Q: The target is an OmpR/PhoB-type domain-containing protein from Actinomycetota, possibly just one domain of it: MANSPLGPAETAVLRVLVDRVGRVTGRPDLNRLAGLDGSERRCDAALVTLRRLLGPGSIKTIRRRGWMLSEQSVDSARFLLDSRR

The starting design is a 93-residue minibinder: SENEGYMEIIAVKPTKKGRIYVSVIKFPDLDGDDPNYKQYAVKVVEAPNSYLGFGDKLGFQDFKTYKEAKAAAEAYKKKGYKPYDAAEEAAQQ

Modelled complex:
Amino acid sequence: MANSPLGPAETAVLRVLVDRVGRVTGRPDLNRLAGLDGSERRCDAALVTLRRLLGPGSIKTIRRRGWMLSEQSVDSARFLLDSRR
Amino acid sequence: SENEGYMEIIAVKPTKKGRIYVSVIKFPDLDGDDPNYKQYAVKVVEAPNSYLGFGDKLGFQDFKTYKEAKAAAEAYKKKGYKPYDAAEEAAQQ
């Protein structure tokens, strides 16, 4: 946590996407698995922040379905998560 | 890509704990087929050093258009907030 640029919501969302790499995760599932309610679009805002940190193309929005972490970003995502330790 | 969203920091106000940032968020275009979808928001957050998209939340309001969100964020400059200057902030690191 002290060395990570991630807040709690961003961390929770990223863990879900890493655990589900290569799969599209819809907003209801993402909120449930990350432990977020829908207030203030927390899930959607976290994805904006995560994309800024991981770079273009890192998290893909699949219209009407959800989001997916790109395979090329998996190592970077794991590095960000491990920086908390 | 235009459907992935972005954050644009508009205004800032120094505090004892850091800075209050006023930003426009464009959310990812997951629900773009809904004509009532509010794809933009103004988010007001206090962060200790630099703003990465999170911190102590002070305010939130969503909007259907960029123009509305931008105008709402710009209005903070009438309340003693200063224009955000990324070069100035980086120089203070």
């Amino acid at each position: 946590m002290a060395n990570s640029p991630l807040g709690p919501a961003e961390t929770a969302v990223l863990r879900v996407l890493v655990d589900r790499v290569g799969r599209v995760t819809g907003r209801p599932d993402l909120n449930r698995l990350a432990g977020l309610d829908g207030s203030e679009r927390r899930c959607d805002a976290a994805l904006v922040t995560l994309r800024r940190l991981l770079g273009p193309g890192s998290i893909k929005t699949i219209r009407r379905r959800g989001w997916m972490l790109s395979e090329q970003s998996v190592d970077s995502a794991r590095f960000l998560l491990d920086s908390r330790r | 890509s235009e459907n992935e969203g972005y954050m644009e920091i508009i205004a800032v106000k120094p505090t004892k704990k850091g800075r209050i940032y006023v930003s426009v968020i464009k959310f990812p275009d997951l629900d773009g087929d809904d004509p009532n979808y509010k794809q933009y928001a103004v988010k007001v957050v206090e962060a200790p050093n630099s703003y990465l998209g999170f911190g102590d939340k002070l305010g939130f309001q969503d909007f259907k258009t960029y123009k509305e969100a931008k105008a709402a964020a710009e209005a903070y400059k009438k309340k003693g907030y200063k224009p955000y200057d990324a070069a100035e902030e980086a120089a203070q690191q």

Where do they meet?

A: The site spans the target's helical Asp44, Ala45, Val48 and Arg51, strand residues Thr61 and Trp67, and loops carrying Pro5, Glu40 and Arg41. It mixes arginines with nonpolar patches, and the binder approaches mostly through loops. All structures and binding effects here are computed with a model, not measured.

Q: The starting design is the parent sequence until a mutant beats it. What do the binder swaps N3Q and L52W do?

A: Predicted affinity is essentially unchanged, so neither is kept. Gln3 grazes the target's Thr61, as Asn3 does, along with Arg63. Trp52 trades leucine's contact with Pro5 for one with Ser4, and the extra bulk brings no evident benefit.

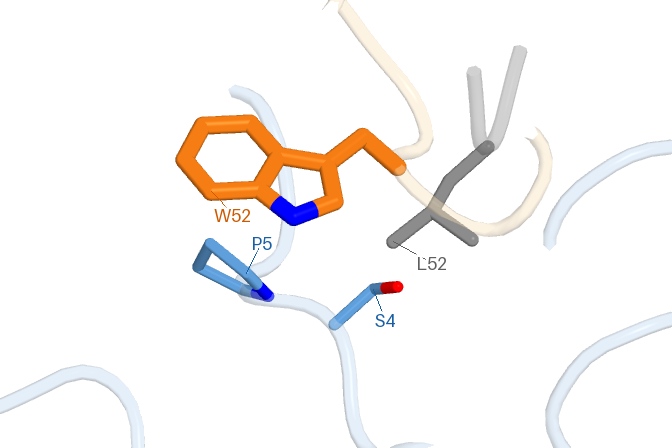
L52W beside the target's Ser4 and Pro5, with the old side chain gray, the new one orange and target residues blue. Each close-up shows one of several predicted models, with close polar atoms joined by dashes; only those that persist from model to model count as bonds in the text.

Q: What about L30D with G53F?

A: This mutant is strongly disfavored by the calculation and has no reliable placement. The parent's Leu30 nestles against the target's Arg27, Thr61, Arg63, Gly66 and Trp67. Aspartate may be costly to bury there, though a large ring replacing Gly53 could also be responsible.

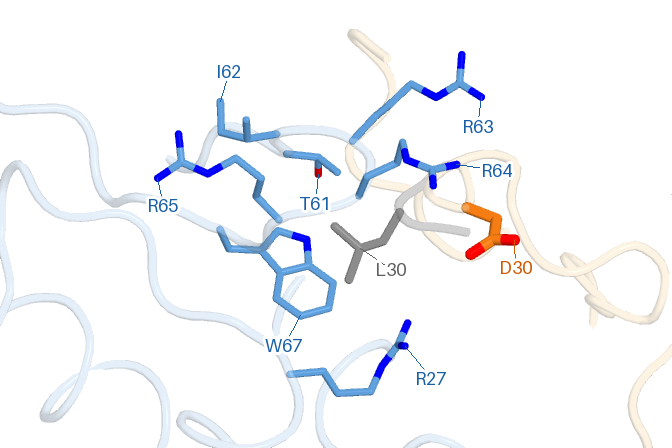
L30D laid onto the parent's pose, with the target's Arg27, Thr61, Arg63 and Trp67.

Q: And Y37L with D56A?

A: The pair is predicted to bind more tightly and becomes the parent sequence. Tyr37 hydrogen-bonds to the target's Arg41, whereas Leu37 only brushes it, and position 56 makes no lasting contact either way. The contacts don't explain the gain.

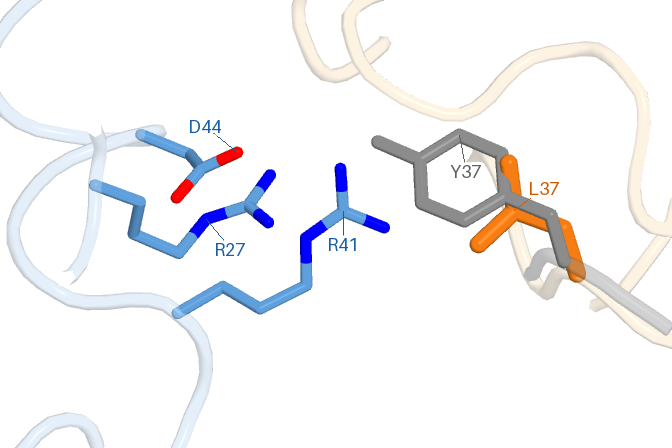
Y37L near the target's Arg27, Arg41 and Asp44.

Q: How do D29V, L30M and L52A fare?

A: Predicted affinity decreases, and the parent stays. Val29 gives up aspartate's salt bridge to the target's Arg63. Met30 still meets Gly66 and Trp67 but loses leucine's contacts with Arg27 and Thr61 and its backbone hydrogen bond to Arg64. Either loss could matter, while position 52 remains marginal.

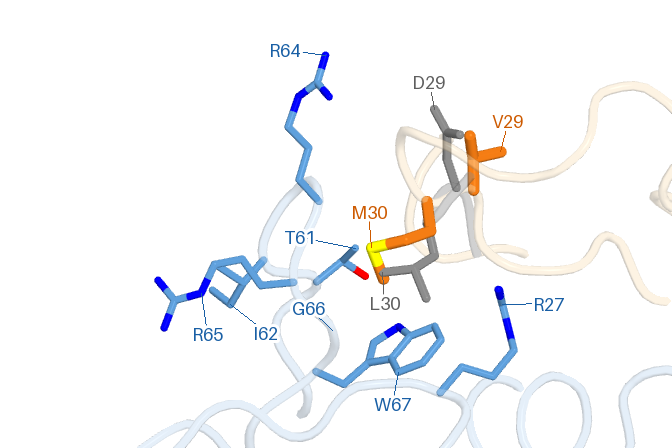
L30M and D29V with the target's Arg27, Thr61, Arg64 and Trp67.

Q: What happens with G5E, K43Y and G53S?

A: They are expected to reduce affinity sharply and are dropped. Glu5 gains a salt bridge to the target's Arg51 and hydrogen bonds to Thr61 and Trp67, Tyr43 bonds to Glu40's backbone, and Ser53 hardly engages. However, the binder's Glu4 loses its hydrogen bonds to Thr61, so the new glutamate may be displacing its neighbor.

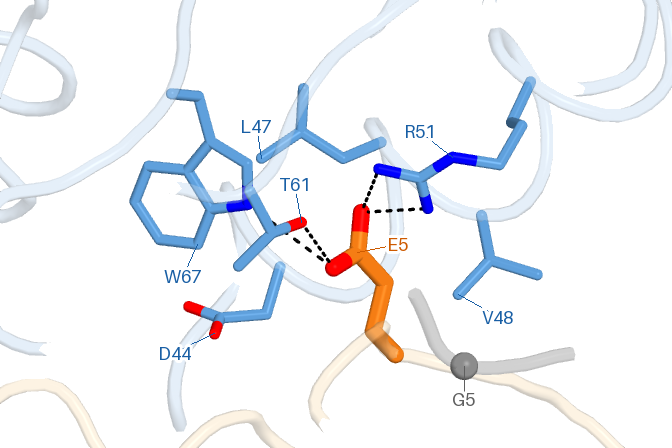
G5E among the target's Val48, Arg51, Thr61 and Trp67.

Q: What of P28D, K43M and L52A?

A: This mutant is superior by the score, and all three swaps carry forward. Pro28 rests against the target's Asp44, Val48, Thr61 and Trp67. Asp28 instead forms a salt bridge with Arg51 and hydrogen bonds to Thr61 and Trp67, partners well suited to a carboxylate. Met43 settles against Ala45, and Ala52 stays peripheral. Asp28 is a plausible cause, though not isolated, and the gain comes despite the binder's Glu4 losing its Thr61 bonds.

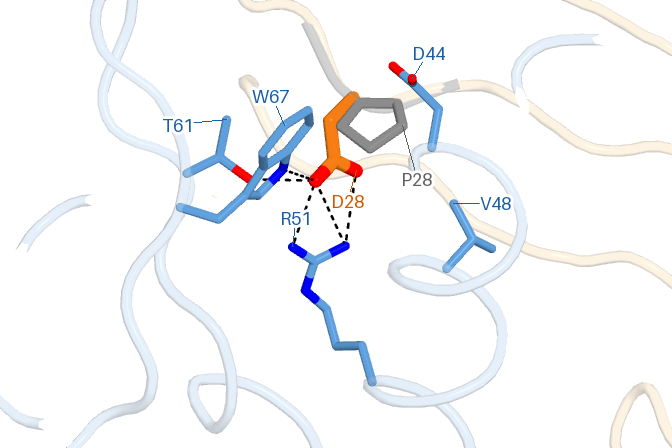
P28D with the target's Val48, Arg51, Thr61 and Trp67.

Q: How does E4K with K26L compare?

A: It is predicted to bind much more weakly and is discarded. Glu4 pairs with the target's Arg51, while Lys4 finds no stable partner, probably because the positive charges repel. Position 26 only skims Val48 in both forms.

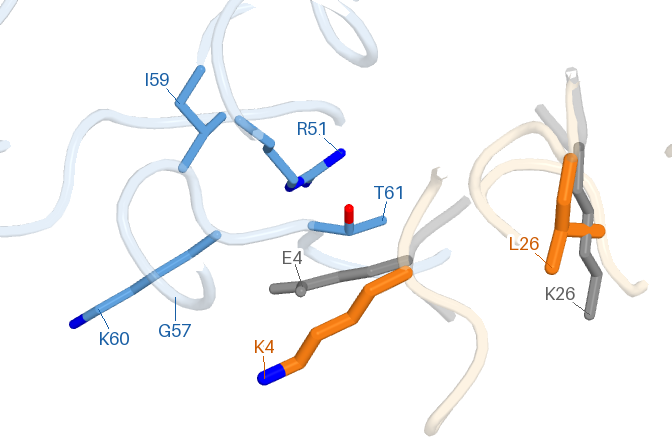
E4K and K26L, with the target's Arg51, Lys60 and Thr61.

Q: And G5E with Y84E?

A: Predicted affinity decreases steeply, so the parent stands. The binder shifts, and Glu5 gains a salt bridge to the target's Arg51 as Glu4 loses its own. Glu84 gives up tyrosine's faint contact with Arg52. Both G5E mutants disturb Glu4, which suggests that these neighboring acids compete.

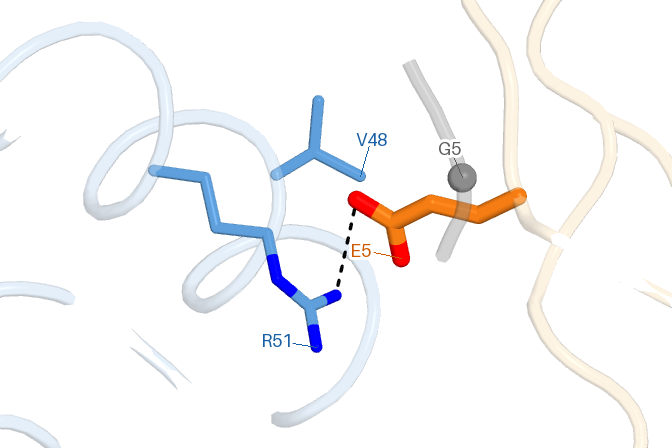
G5E beside the target's Val48 and Arg51.

Q: What do E4L, Q39I and F60L do?

A: The calculation disfavors them, and none is kept. Leu4 still lies against the target's Arg51 but cannot form a salt bridge. Ile39 loses glutamine's hydrogen bond to Arg41, and position 60 moves from Glu40 to Ala45. New nonpolar contacts apparently fail to repay the lost polar ones.

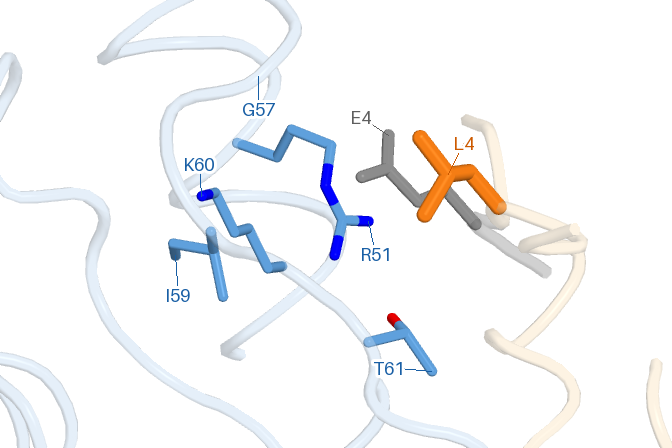
E4L near the target's Arg51, Lys60 and Thr61.

Q: What about D28L with K38R?

A: This pair is far inferior by the score, with no dependable bound arrangement. Leucine cannot reproduce Asp28's polar bonds to the target's Arg51, Thr61 and Trp67. That seems the likelier problem, since Lys38 bonds to Arg41 through backbone, which arginine could also do.

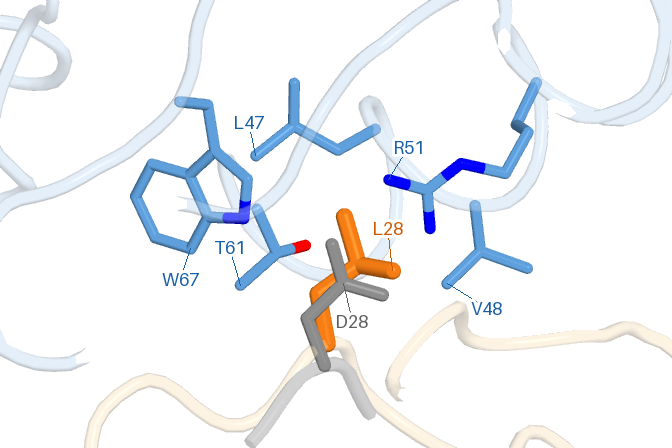
D28L with the target's Arg51, Thr61 and Trp67.

Q: And E4Q with Q39Y?

A: Predicted affinity decreases greatly, and the model cannot place the binder with confidence. Glutamine keeps Glu4's shape but lacks the charge that pairs with the target's Arg51. Tyr39 may also disrupt Gln39's hydrogen bond to Arg41.

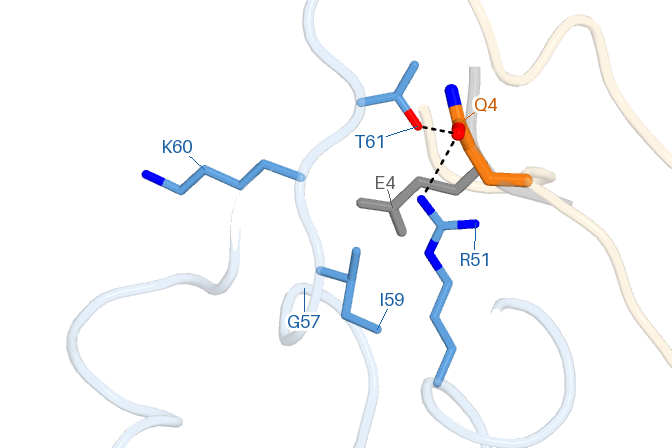
E4Q beside the target's Arg51, Lys60 and Thr61.

Q: How do Y6W and F27D fare?

A: They are expected to reduce affinity severely, leaving the complex uncertain. Phe27 covers the target's Arg41, Asp44 and Ala45. Aspartate would remove that broad surface and put like charge near Asp44. Tyr6 only grazes Val48, though the larger tryptophan could contribute.

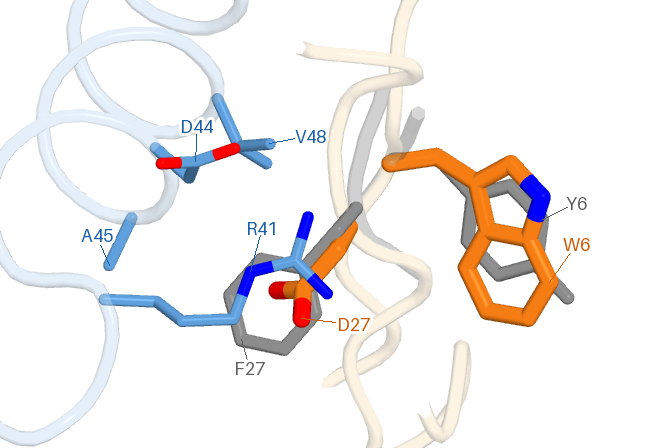
F27D and Y6W laid onto the parent's pose, with the target's Arg41, Asp44, Ala45 and Val48.

Q: What happens with E4M, D28N and A52V?

A: The mutant is predicted to bind far more weakly, and no trustworthy pose emerges. The acids at 4 and 28, which both pair with the target's Arg51, become neutral. That probably matters more than enlarging Ala52, which is only just in reach of Pro5.

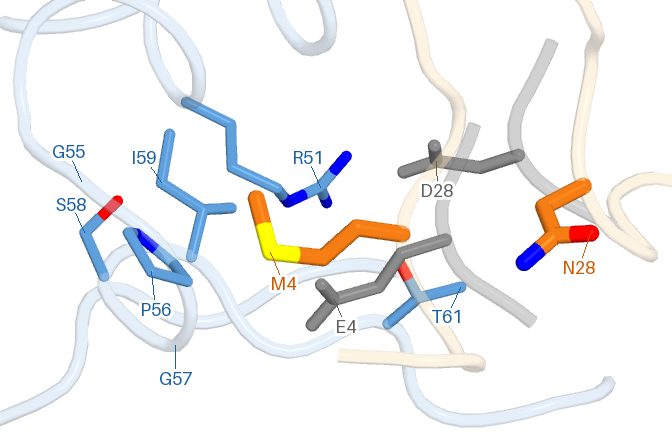
E4M and D28N laid onto the parent's pose, with the target's Arg51, Ile59 and Thr61.

Q: What of E4D with G55S?

A: Predicted affinity increases, making this the parent sequence. Asp4 keeps the salt bridge to the target's Arg51 and adds a hydrogen bond to Thr61, while Ser55 loses glycine's slight contact with Pro8. The shorter acid may fit better now that the binder's Asp28 shares these partners.

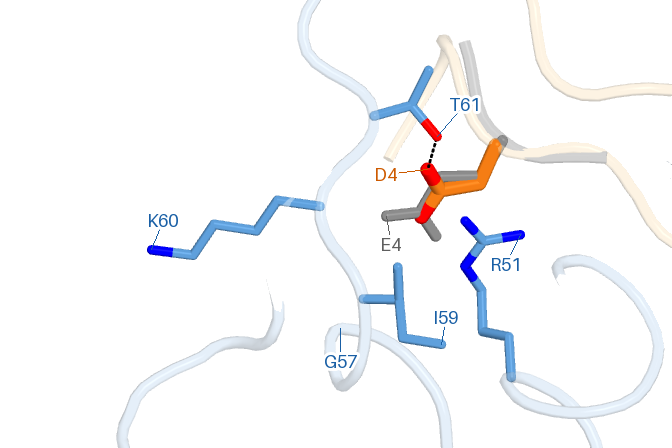
E4D with the target's Arg51, Lys60 and Thr61.

Q: And I25F with K38Y?

A: These swaps are expected to enhance affinity, and both join the parent. Ile25 contacts the target's Val48, whereas Phe25 spreads over Ala45 too, and the binder's Met7 also reaches Val48. Tyr38 keeps the backbone hydrogen bond to Arg41. Fuller coverage of the nonpolar helix face is a likely explanation.

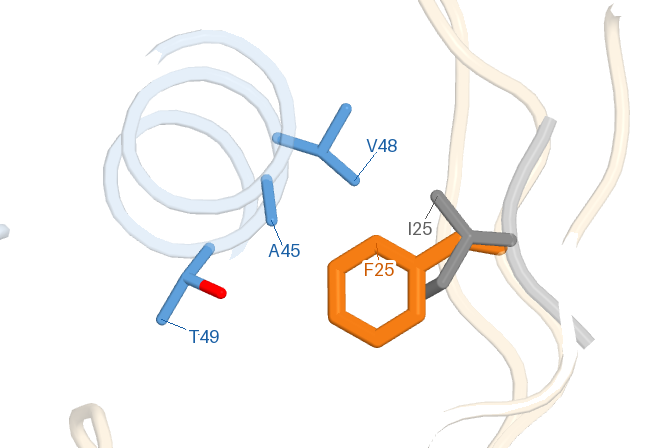
I25F against the target's Ala45, Val48 and Thr49.

Q: What do D33M, L37K and A52G do?

A: The calculation heavily disfavors them, so the parent stays. In this parent, Ala52 sits against the target's Leu6 and Leu53 with a backbone hydrogen bond to Gly7. Gly52 loses all of that, perhaps through flexibility and the missing methyl. Lys37 abandons leucine's contact with Arg41, possibly repelled, and position 33 remains unengaged.

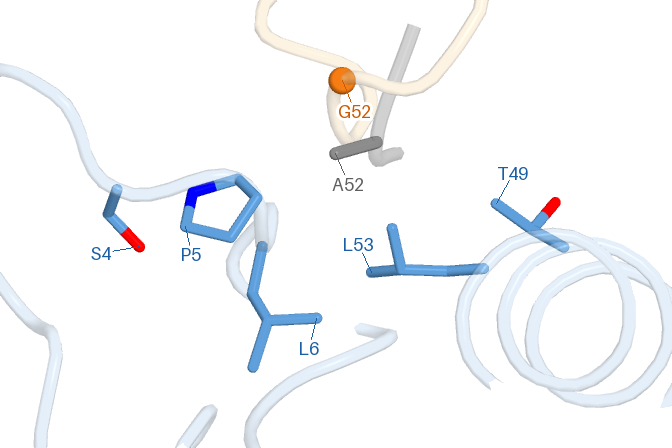
A52G near the target's Pro5, Leu6 and Leu53.

Q: How about D4E, F54V and K57D?

A: Predicted affinity decreases substantially, and none is retained. Glu4 keeps the salt bridge to the target's Arg51 but loses aspartate's hydrogen bonds to Thr61. Val54 loses phenylalanine's contact with Arg42, and position 57 switches its salt bridge from Glu40 to Arg42. The cost may be shared.

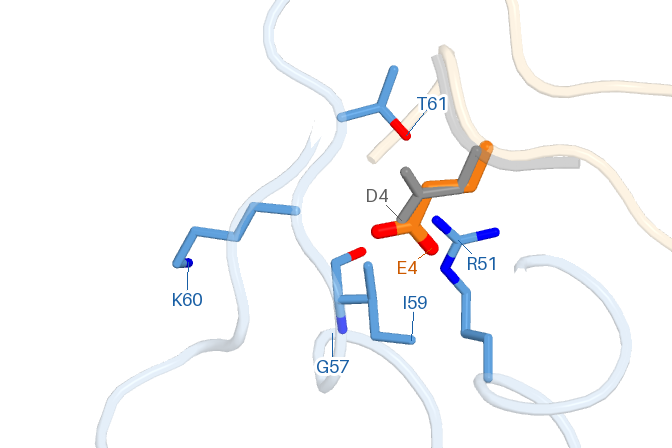
D4E beside the target's Arg51, Lys60 and Thr61.

Q: And N3I with D28E?

A: This mutant is much inferior by the score and is set aside. Glu28 makes the same bonds as Asp28 to the target's Arg51, Thr61 and Trp67, while Ile3 keeps the Thr61 contact and adds Arg63. The contacts don't account for the drop.

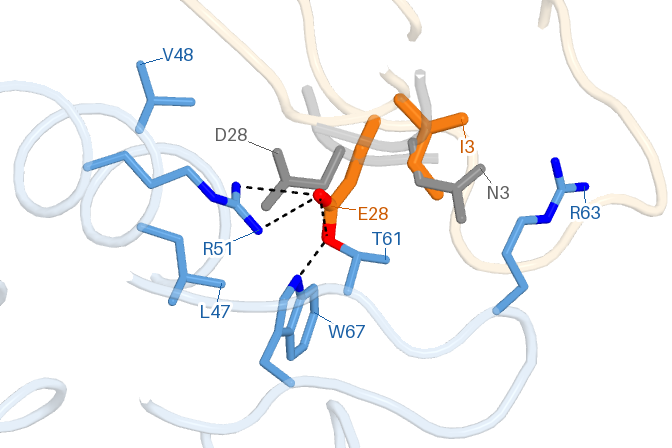
D28E and N3I with the target's Arg51, Thr61, Arg63 and Trp67.

Q: Which design is best overall?

A: The one carrying E4D, I25F, P28D, Y37L, K38Y, K43M, L52A, G55S and D56A. It has a confidently modelled interface and is predicted to bind far more tightly than the starting design.

Its sequence is: SENDGYMEIIAVKPTKKGRIYVSVFKFDDLDGDDPNLYQYAVMVVEAPNSYAGFSAKLGFQDFKTYKEAKAAAEAYKKKGYKPYDAAEEAAQQ

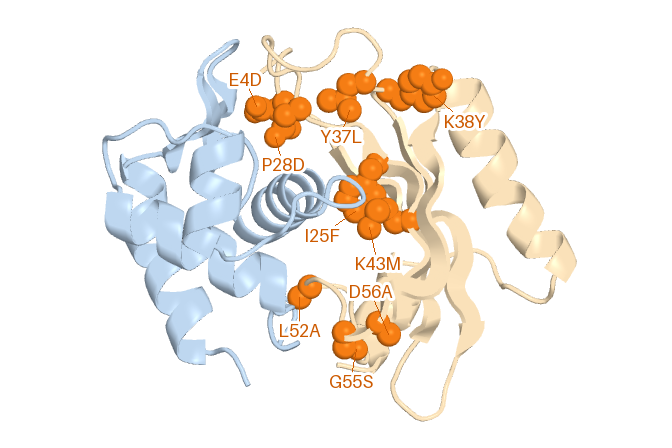
The whole final complex, with the target pale blue, the binder pale orange and side chains that differ from the start as orange spheres.

Q: What does this target want from a binder?

A: The predictions favor short acids at binder positions 4 and 28, pairing with the target's Arg51 and hydrogen-bonding to Thr61, with Asp28 also reaching Trp67. Beside them, they favor nonpolar cover: Phe25, Phe27, Met7 and Met43 over the helix bearing Ala45 and Val48, and Leu30 against Trp67. At the edges, the favored design sets the binder's Leu37 against Arg41, Ala52 against Leu6 and Leu53, Phe54 against Arg42, and Lys57 opposite Glu40.

They argue against neutralizing or lengthening either aspartate, crowding in a glutamate at 5, placing acids at 27 or 30, and putting lysine at 4 or 37, near the target's arginines. Every mutant combines swaps, so these preferences for individual positions remain inferences.